Client: My nanobody targets an acylphosphatase-like domain-containing protein from Neoptera. How does the starting design sit?

Target: MGVRELQLTSPLVSVEFEVFGYFEGAYFKRYCKEECNKLGVGGWVKTSARGTIIGKLEGPRTRVDQMISWLSYCGSPGSQIDQCRLYNHEYLRRPEFRSFSIRF

Starting nanobody: QVQLQESGGGLVQAGGSLRLSCAASGSISSNNTMGWYRQAPGKEREFVAAILSSGTAFYADSVKGRFTISRDNAKNTVYLQMNSLKPEDTAVYYCAVLDLGENGDRYWGQGTQVTVSS

Modelled complex:
């Protein structure tokens, strides 16, 4: 049908993030993985040594932008998001991740 | 620098409707997400709705089916149509803008009061 051409119209991007806030008992990393899986966004997420949520998103720009918006505005039930910092925006020629994972 | 001007708040009876508007001005890329939060007295600020420049929208569960977010990209303006208003919708409503190509900072409006009487 037209699926091949639609996939080619959204460039492949990556971005790194750090989310500041309160996440105790909110299962933030699990919800993040679920949202990424739903959108076909690859990458990883972990809790940093200082208690922030850090990670990397990779995928079509439109899908990555949707995840950035989720991390910044919505988050998981019970989470409190104070700030979502973004860095290392890149355009990619080929994917580096096949899936989205939680890291230690 | 981005400036946000909200309008459309006021007093309305339960079951009524209001339409909020927020115009963004200043230096903002075309790739952005605009949205609304609200804060009732003594409560934490909560997410209401957001819309990407593509037209993709998110809603909090508490407002789904009653509120509709939309935007005019040429005017950098976001709208929130609030129908079937309930007293629990009473809050200060804040506009926010996220520039998706930048460092992730959100810009905030001053807020507009919405009061729903029973």
């Amino acid at each position: 049908m037209g699926v091949r051409e639609l996939q080619l119209t959204s460039p492949l991007v990556s971005v790194e993030f750090e989310v500041f806030g309160y996440f105790e008992g909110a299962y933030f990393k699990r919800y993040c993985k679920e949202e990424c899986n739903k959108l076909g966004v690859g990458g990883w997420v972990k809790t940093s040594a200082r208690g922030t949520i850090i990670g990397k998103l990779e995928g079509p720009r439109t899908r990555v932008d949707q995840m950035i918006s989720w991390l910044s505005y919505c988050g998981s039930p019970g989470s409190q998001i104070d700030q979502c910092r973004l860095y290392n925006h890149e355009y990619l020629r080929r994917p580096e991740f096949r899936s989205f994972s939680i890291r230690f | 620098q981005v400036q946000l001007q909200e309008s459309g708040g006021g007093l309305v009876q339960a079951g009524g409707s209001l339409r909020l508007s927020c115009a963004a001005s200043g230096s903002i890329s075309s790739n952005n997400t605009m949205g609304w939060y609200r804060q009732a007295p003594g409560k934490e600020r909560e997410f209401v709705a957001a819309i990407l420049s593509s037209g993709t929208a998110f809603y909090a569960d508490s407002v789904k089916g009653r509120f509709t977010i939309s935007r005019d990209n040429a005017k950098n303006t976001v709208y929130l149509q609030m129908n079937s208003l309930k007293p629990e919708d009473t809050a200060v409503y804040y506009c926010a803008v996220l520039d998706l190509g930048e460092n992730g900072d959100r810009y905030w409006g001053q807020g507009t009061q919405v009061t729903v009487s029973s």

Consultant: All structures and outcomes here are predictions, with no binding measurements behind them. Numbering is sequential along each chain, not an antibody scheme.

The nanobody covers the target helix bearing Asp65, Gln66, Ser69 and Tyr73. Target Tyr73 nestles among binder Thr33, framework Tyr37 and Phe47, Ala50, Ala96, Leu98 and Arg106. CDR2 rests on target Gln66 and Ser69, while CDR3 reaches target strand residue Leu86 and loop residue His89.

Client: What does D105F do? Binder Asp105, in CDR3, only grazes target Gln83.

Consultant: It ranks worse. The phenylalanine finds no lasting partner, binder Thr56 leaves target Gln66, and binder Asn103 loses its backbone bond to target Leu86. The edit may disturb the loop's shape.

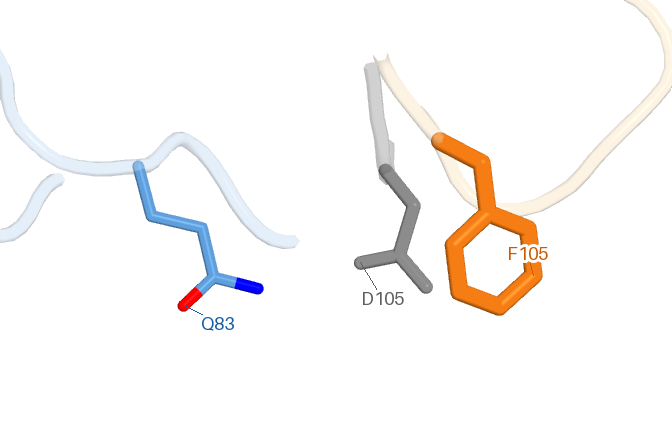
D105F near target Gln83, with the old side chain gray, the new one orange and target residues blue. Dashes in these pictures mark polar contacts in a single prediction; a bond that most other predictions lack is treated as absent in the text.

Client: And G104Q? This CDR3 glycine brushes target Cys84 and Leu86.

Consultant: The variant is predicted to bind far worse, and no reliable pose emerges. Glycine's small size or flexibility may help the loop lie against that strand.

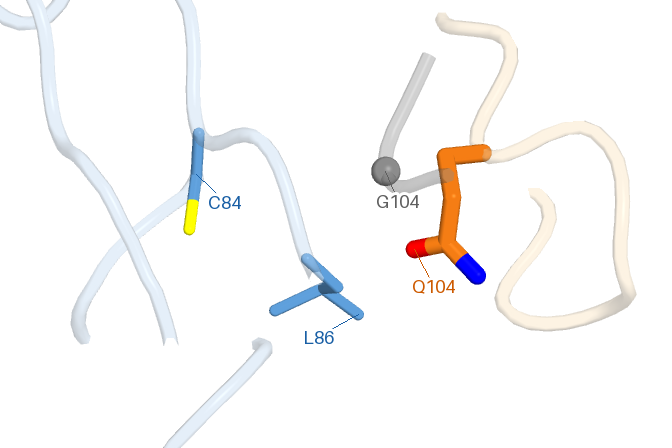
G104Q with target Cys84 and Leu86.

Client: In CDR1, Asn31 hydrogen-bonds to target Asp65. What about N31R?

Consultant: That comes out ahead in the prediction and becomes the best design so far. Arg31 forms a salt bridge with Asp65 and lies against target Arg61, while binder Phe58 gains contact with target Trp70. The salt bridge probably outweighs repulsion between the arginines.

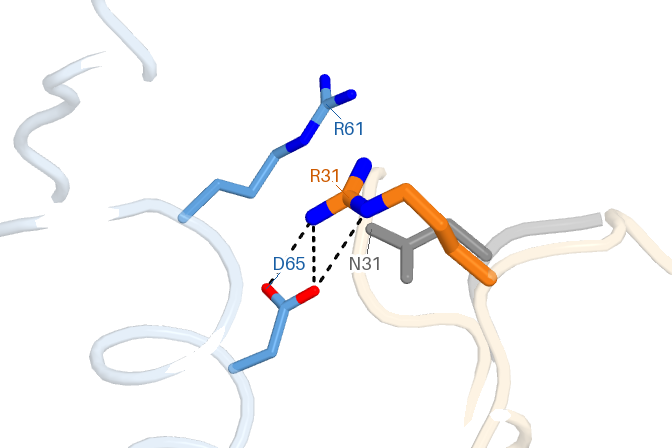
N31R with target Arg61 and Asp65.

Client: Suppose we add T56I, L100F and R106K. In CDR2, Thr56 touches target Gln66. In CDR3, Leu100 touches target Asp65 and Ile68, while Arg106 meets target Tyr73 and bonds to the backbone of Ser72 and Asp82.

Consultant: Expect a much weaker binder. Ile56 and Phe100 keep their partners, but Lys106 holds only Ser72, and binder Phe58 leaves target Trp70. This variant cannot apportion the blame.

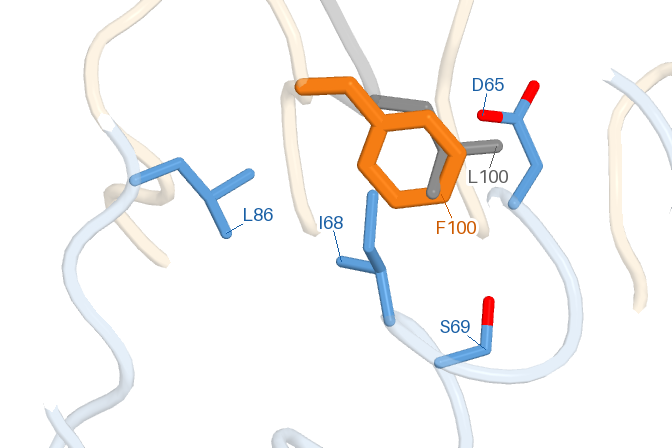
L100F with target Asp65, Ile68, Ser69 and Leu86.

Client: What about L100F alone, replacing that leucine against target Asp65 and Ile68?

Consultant: It too ranks far worse, with no dependable pose. The rigid ring probably fits poorly where leucine sits, which could explain the previous result.

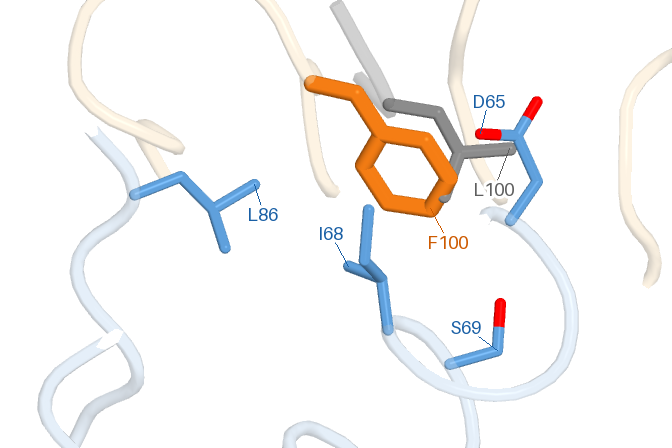
L100F with target Asp65, Ile68, Ser69 and Leu86.

Client: Take F58Y, E102G and N103T. CDR2's Phe58 lies on target Ser69 and Trp70, while CDR3's Glu102 and Asn103 bond through their backbones to target His89 and Leu86, respectively.

Consultant: This variant is predicted to bind better, so all three edits carry forward. Tyr58 bonds to the backbone of target Gln66 and contacts Trp70 and Cys74. Both CDR3 bonds persist, as backbone bonds can when side chains change. No single edit can be credited.

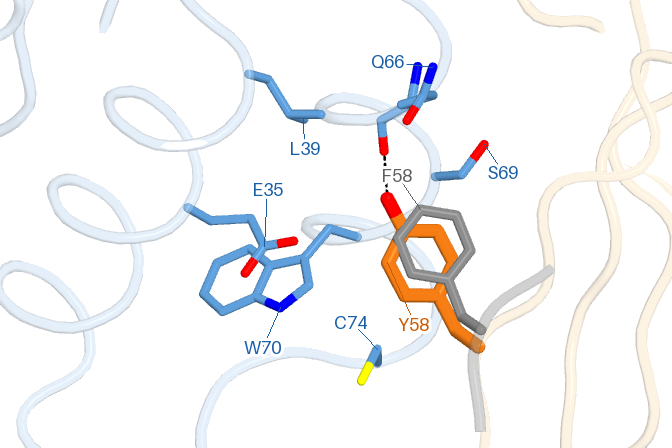
F58Y with target Glu35, Gln66, Ser69, Trp70 and Cys74.

Client: How about A96Y? In CDR3, Ala96 now only skims target Tyr73.

Consultant: It falls far behind in the prediction, without a credible pose. A bulky ring here probably crowds the space that Tyr73 occupies.

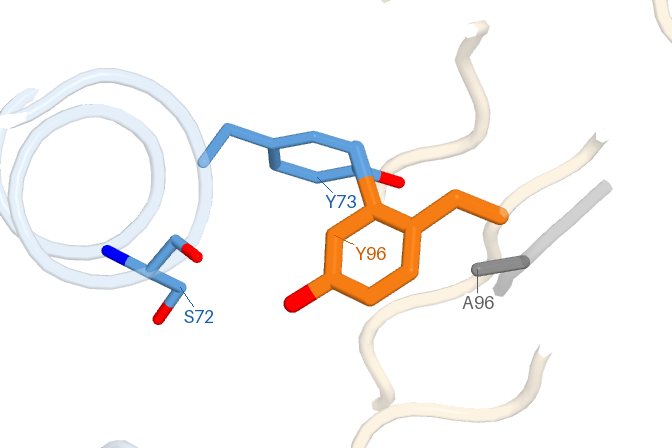
A96Y with target Ser72 and Tyr73.

Client: Consider R31K, A50V and L52K. Arg31 meets target Arg61 and Asp65; in CDR2, Ala50 touches target Tyr73, and Leu52 covers target Asp65, Gln66 and Ser69.

Consultant: Together they rank far worse, leaving the pose uncertain. Valine might crowd Tyr73, or either lysine might fit poorly, but the effects cannot be separated.

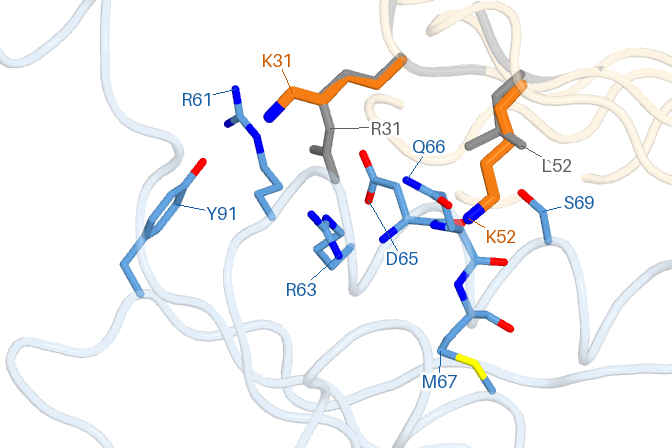
L52K and R31K, laid onto the earlier design's pose, with target Arg61, Asp65, Gln66 and Ser69.

Client: And R106K alone? Arg106 rests on target Tyr73 and bonds to the backbone of Ser72.

Consultant: This is expected to be a stronger binder, and it becomes the best design so far. Lys106 keeps those contacts, packs against Ser72 and bonds to its side chain. The backbones of binder Ala96 and Leu98 regain bonds to Tyr73. Slimmer lysine may let this region settle closer, a benefit the earlier combination may have masked.

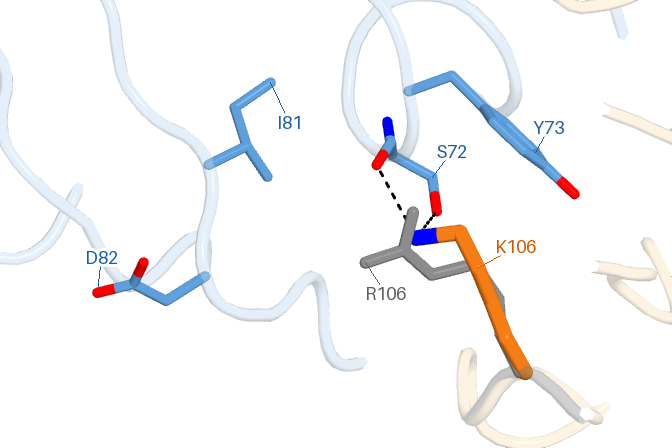
R106K with target Ser72, Tyr73, Ile81 and Asp82.

Client: What of Y58F, G101I and G104P? Tyr58 engages target Gln66, Trp70 and Cys74. In CDR3, Gly101's backbone bonds to target His89, and Gly104 grazes target Ser72, Cys84 and Leu86.

Consultant: Predicted binding is far worse, with no trustworthy pose. Phenylalanine at 58 is tolerated in earlier designs, so I suspect the loss of loop flexibility, though nothing isolates it.

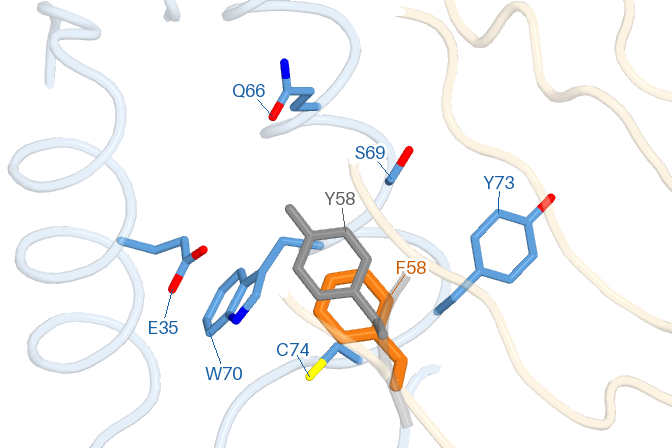
Y58F with target Glu35, Gln66, Trp70 and Cys74.

Client: How do R31E, T56S and A96I fare? Arg31 pairs with target Asp65, Thr56 touches target Gln66, and Ala96's backbone bonds to target Tyr73.

Consultant: They rank far worse. The pose shifts, Glu31 and Ser56 have no steady partners, and Ile96 packs against Tyr73 without the bond. Repulsion between Glu31 and Asp65 plausibly contributes.

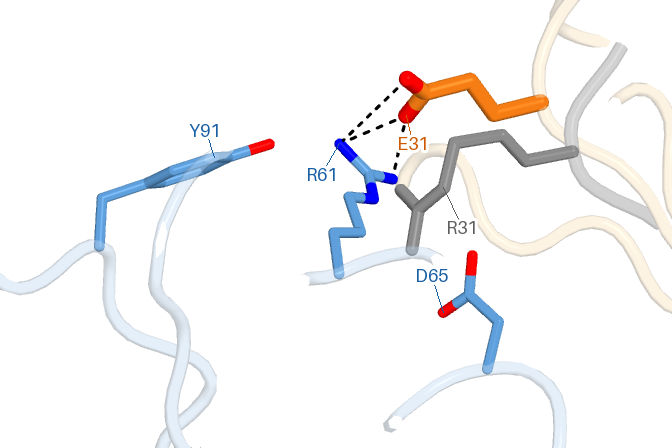
R31E with target Arg61, Asp65 and Tyr91.

Client: And R31N, T33L and L100F? Arg31 pairs with target Asp65, CDR1's Thr33 bonds to target Ser69 and Tyr73, and Leu100 touches target Asp65 and Ile68.

Consultant: The prediction puts this far behind. In a shifted pose, the salt bridge is gone, Leu33 touches Ser69 without bonding to it, and Phe100 lies on target Ile68, Cys84 and Leu86. Any of these edits could contribute.

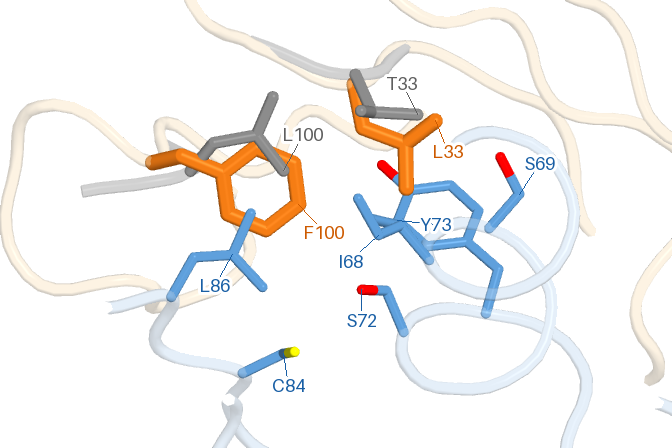
L100F and T33L, with the old binder laid onto the new pose, near target Ile68, Ser69, Tyr73, Cys84 and Leu86.

Client: What about Y58I? Tyr58 bonds to target Gln66's backbone and lies on Trp70 and Cys74.

Consultant: It ranks about level and is not adopted. Ile58 contacts target Ser69 and Cys74, suggesting that nonpolar packing can stand in for the ring and its hydrogen bond.

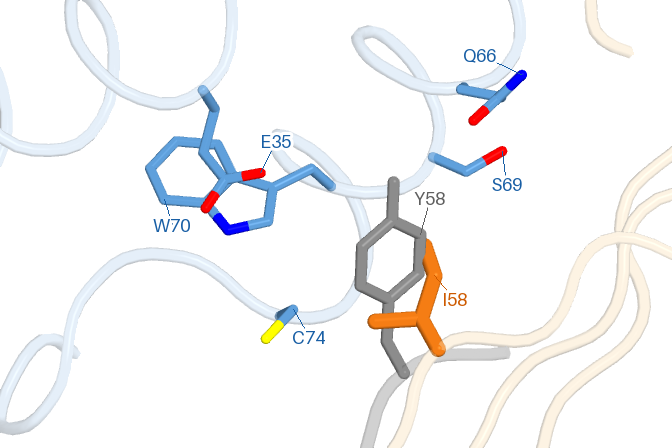
Y58I with target Gln66, Ser69, Trp70 and Cys74.

Client: And G101R, where the binder's backbone bonds to target His89?

Consultant: Predicted binding is essentially unchanged, so glycine stays. The bond survives and arginine adds no contact, so its side chain probably matters little.

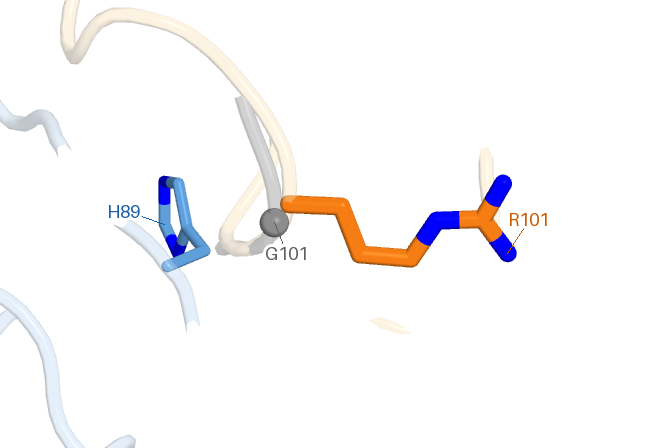
G101R with target His89.

Client: Take Y59K, L100H and G104E. CDR2's Tyr59 brushes target Cys74, Leu100 touches target Asp65 and Ile68, and Gly104 grazes target Ser72, Cys84 and Leu86.

Consultant: This is expected to be a weaker binder. Lys59 has no stable partner, His100 keeps leucine's contacts and bonds to target Ser69, and Glu104 rests on Leu86. Binder Gly101 and Gly102 lose their bonds to target His89, so the new contacts may cost CDR3 its fit.

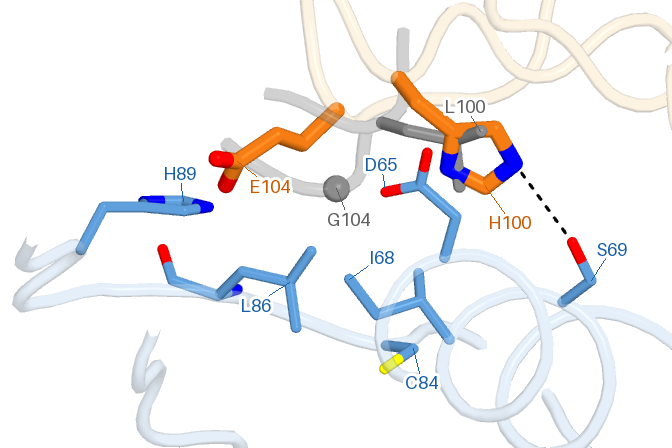
L100H and G104E with target Asp65, Ile68, Ser69, Leu86 and His89.

Client: What does L52G do? Leu52 covers target Asp65, Gln66 and Ser69.

Consultant: It ranks far worse. Glycine makes no lasting contact and the pose shifts, pulling binder Arg31 off target Arg61 and binder Thr33 off Ser69. Leucine's bulk probably steadies the nanobody on the helix.

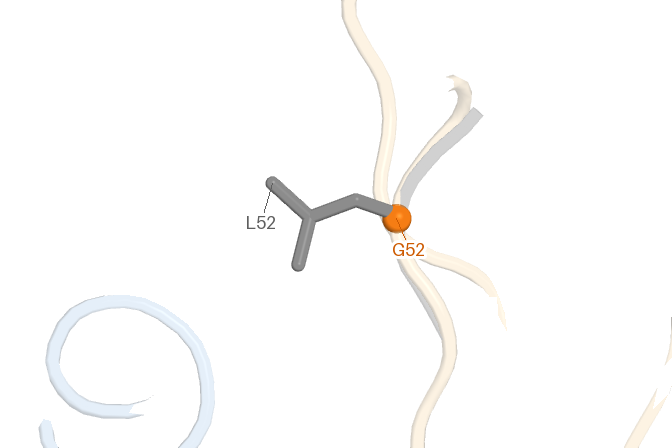
L52G, with the old binder laid onto the new pose.

Client: Which design is best overall?

Consultant: The one carrying N31R, F58Y, E102G, N103T and R106K. It ranks far better than the start, with a confidently predicted interface.

Final nanobody: QVQLQESGGGLVQAGGSLRLSCAASGSISSRNTMGWYRQAPGKEREFVAAILSSGTAYYADSVKGRFTISRDNAKNTVYLQMNSLKPEDTAVYYCAVLDLGGTGDKYWGQGTQVTVSS

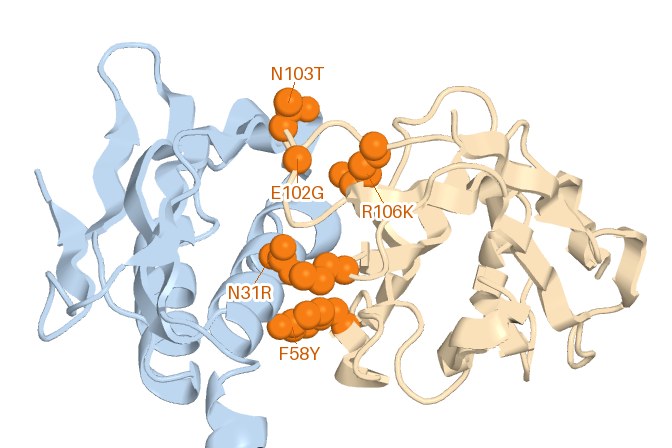
The final complex, with the target pale blue, the binder pale orange and changed side chains as orange spheres.

Client: So what does this target want?

Consultant: The predictions favor enclosing target Tyr73 with binder Tyr37, Phe47, Leu98 and small alanines at 50 and 96. Along the helix, they favor binder Arg31 opposite target Asp65, Thr33's hydroxyl at Ser69, Lys106 at Ser72, and leucines at 52 and 100. Binder position 58 accepts tyrosine or isoleucine. Positions 101 to 103 tolerate some variety, holding target His89 and Leu86 through their backbones.

They disfavor stripping the side chain from binder position 52, tyrosine at 96, phenylalanine at 100 or 105, and replacing Gly104. A negative charge at 31 also looks unfavorable, though that evidence comes only from combined edits.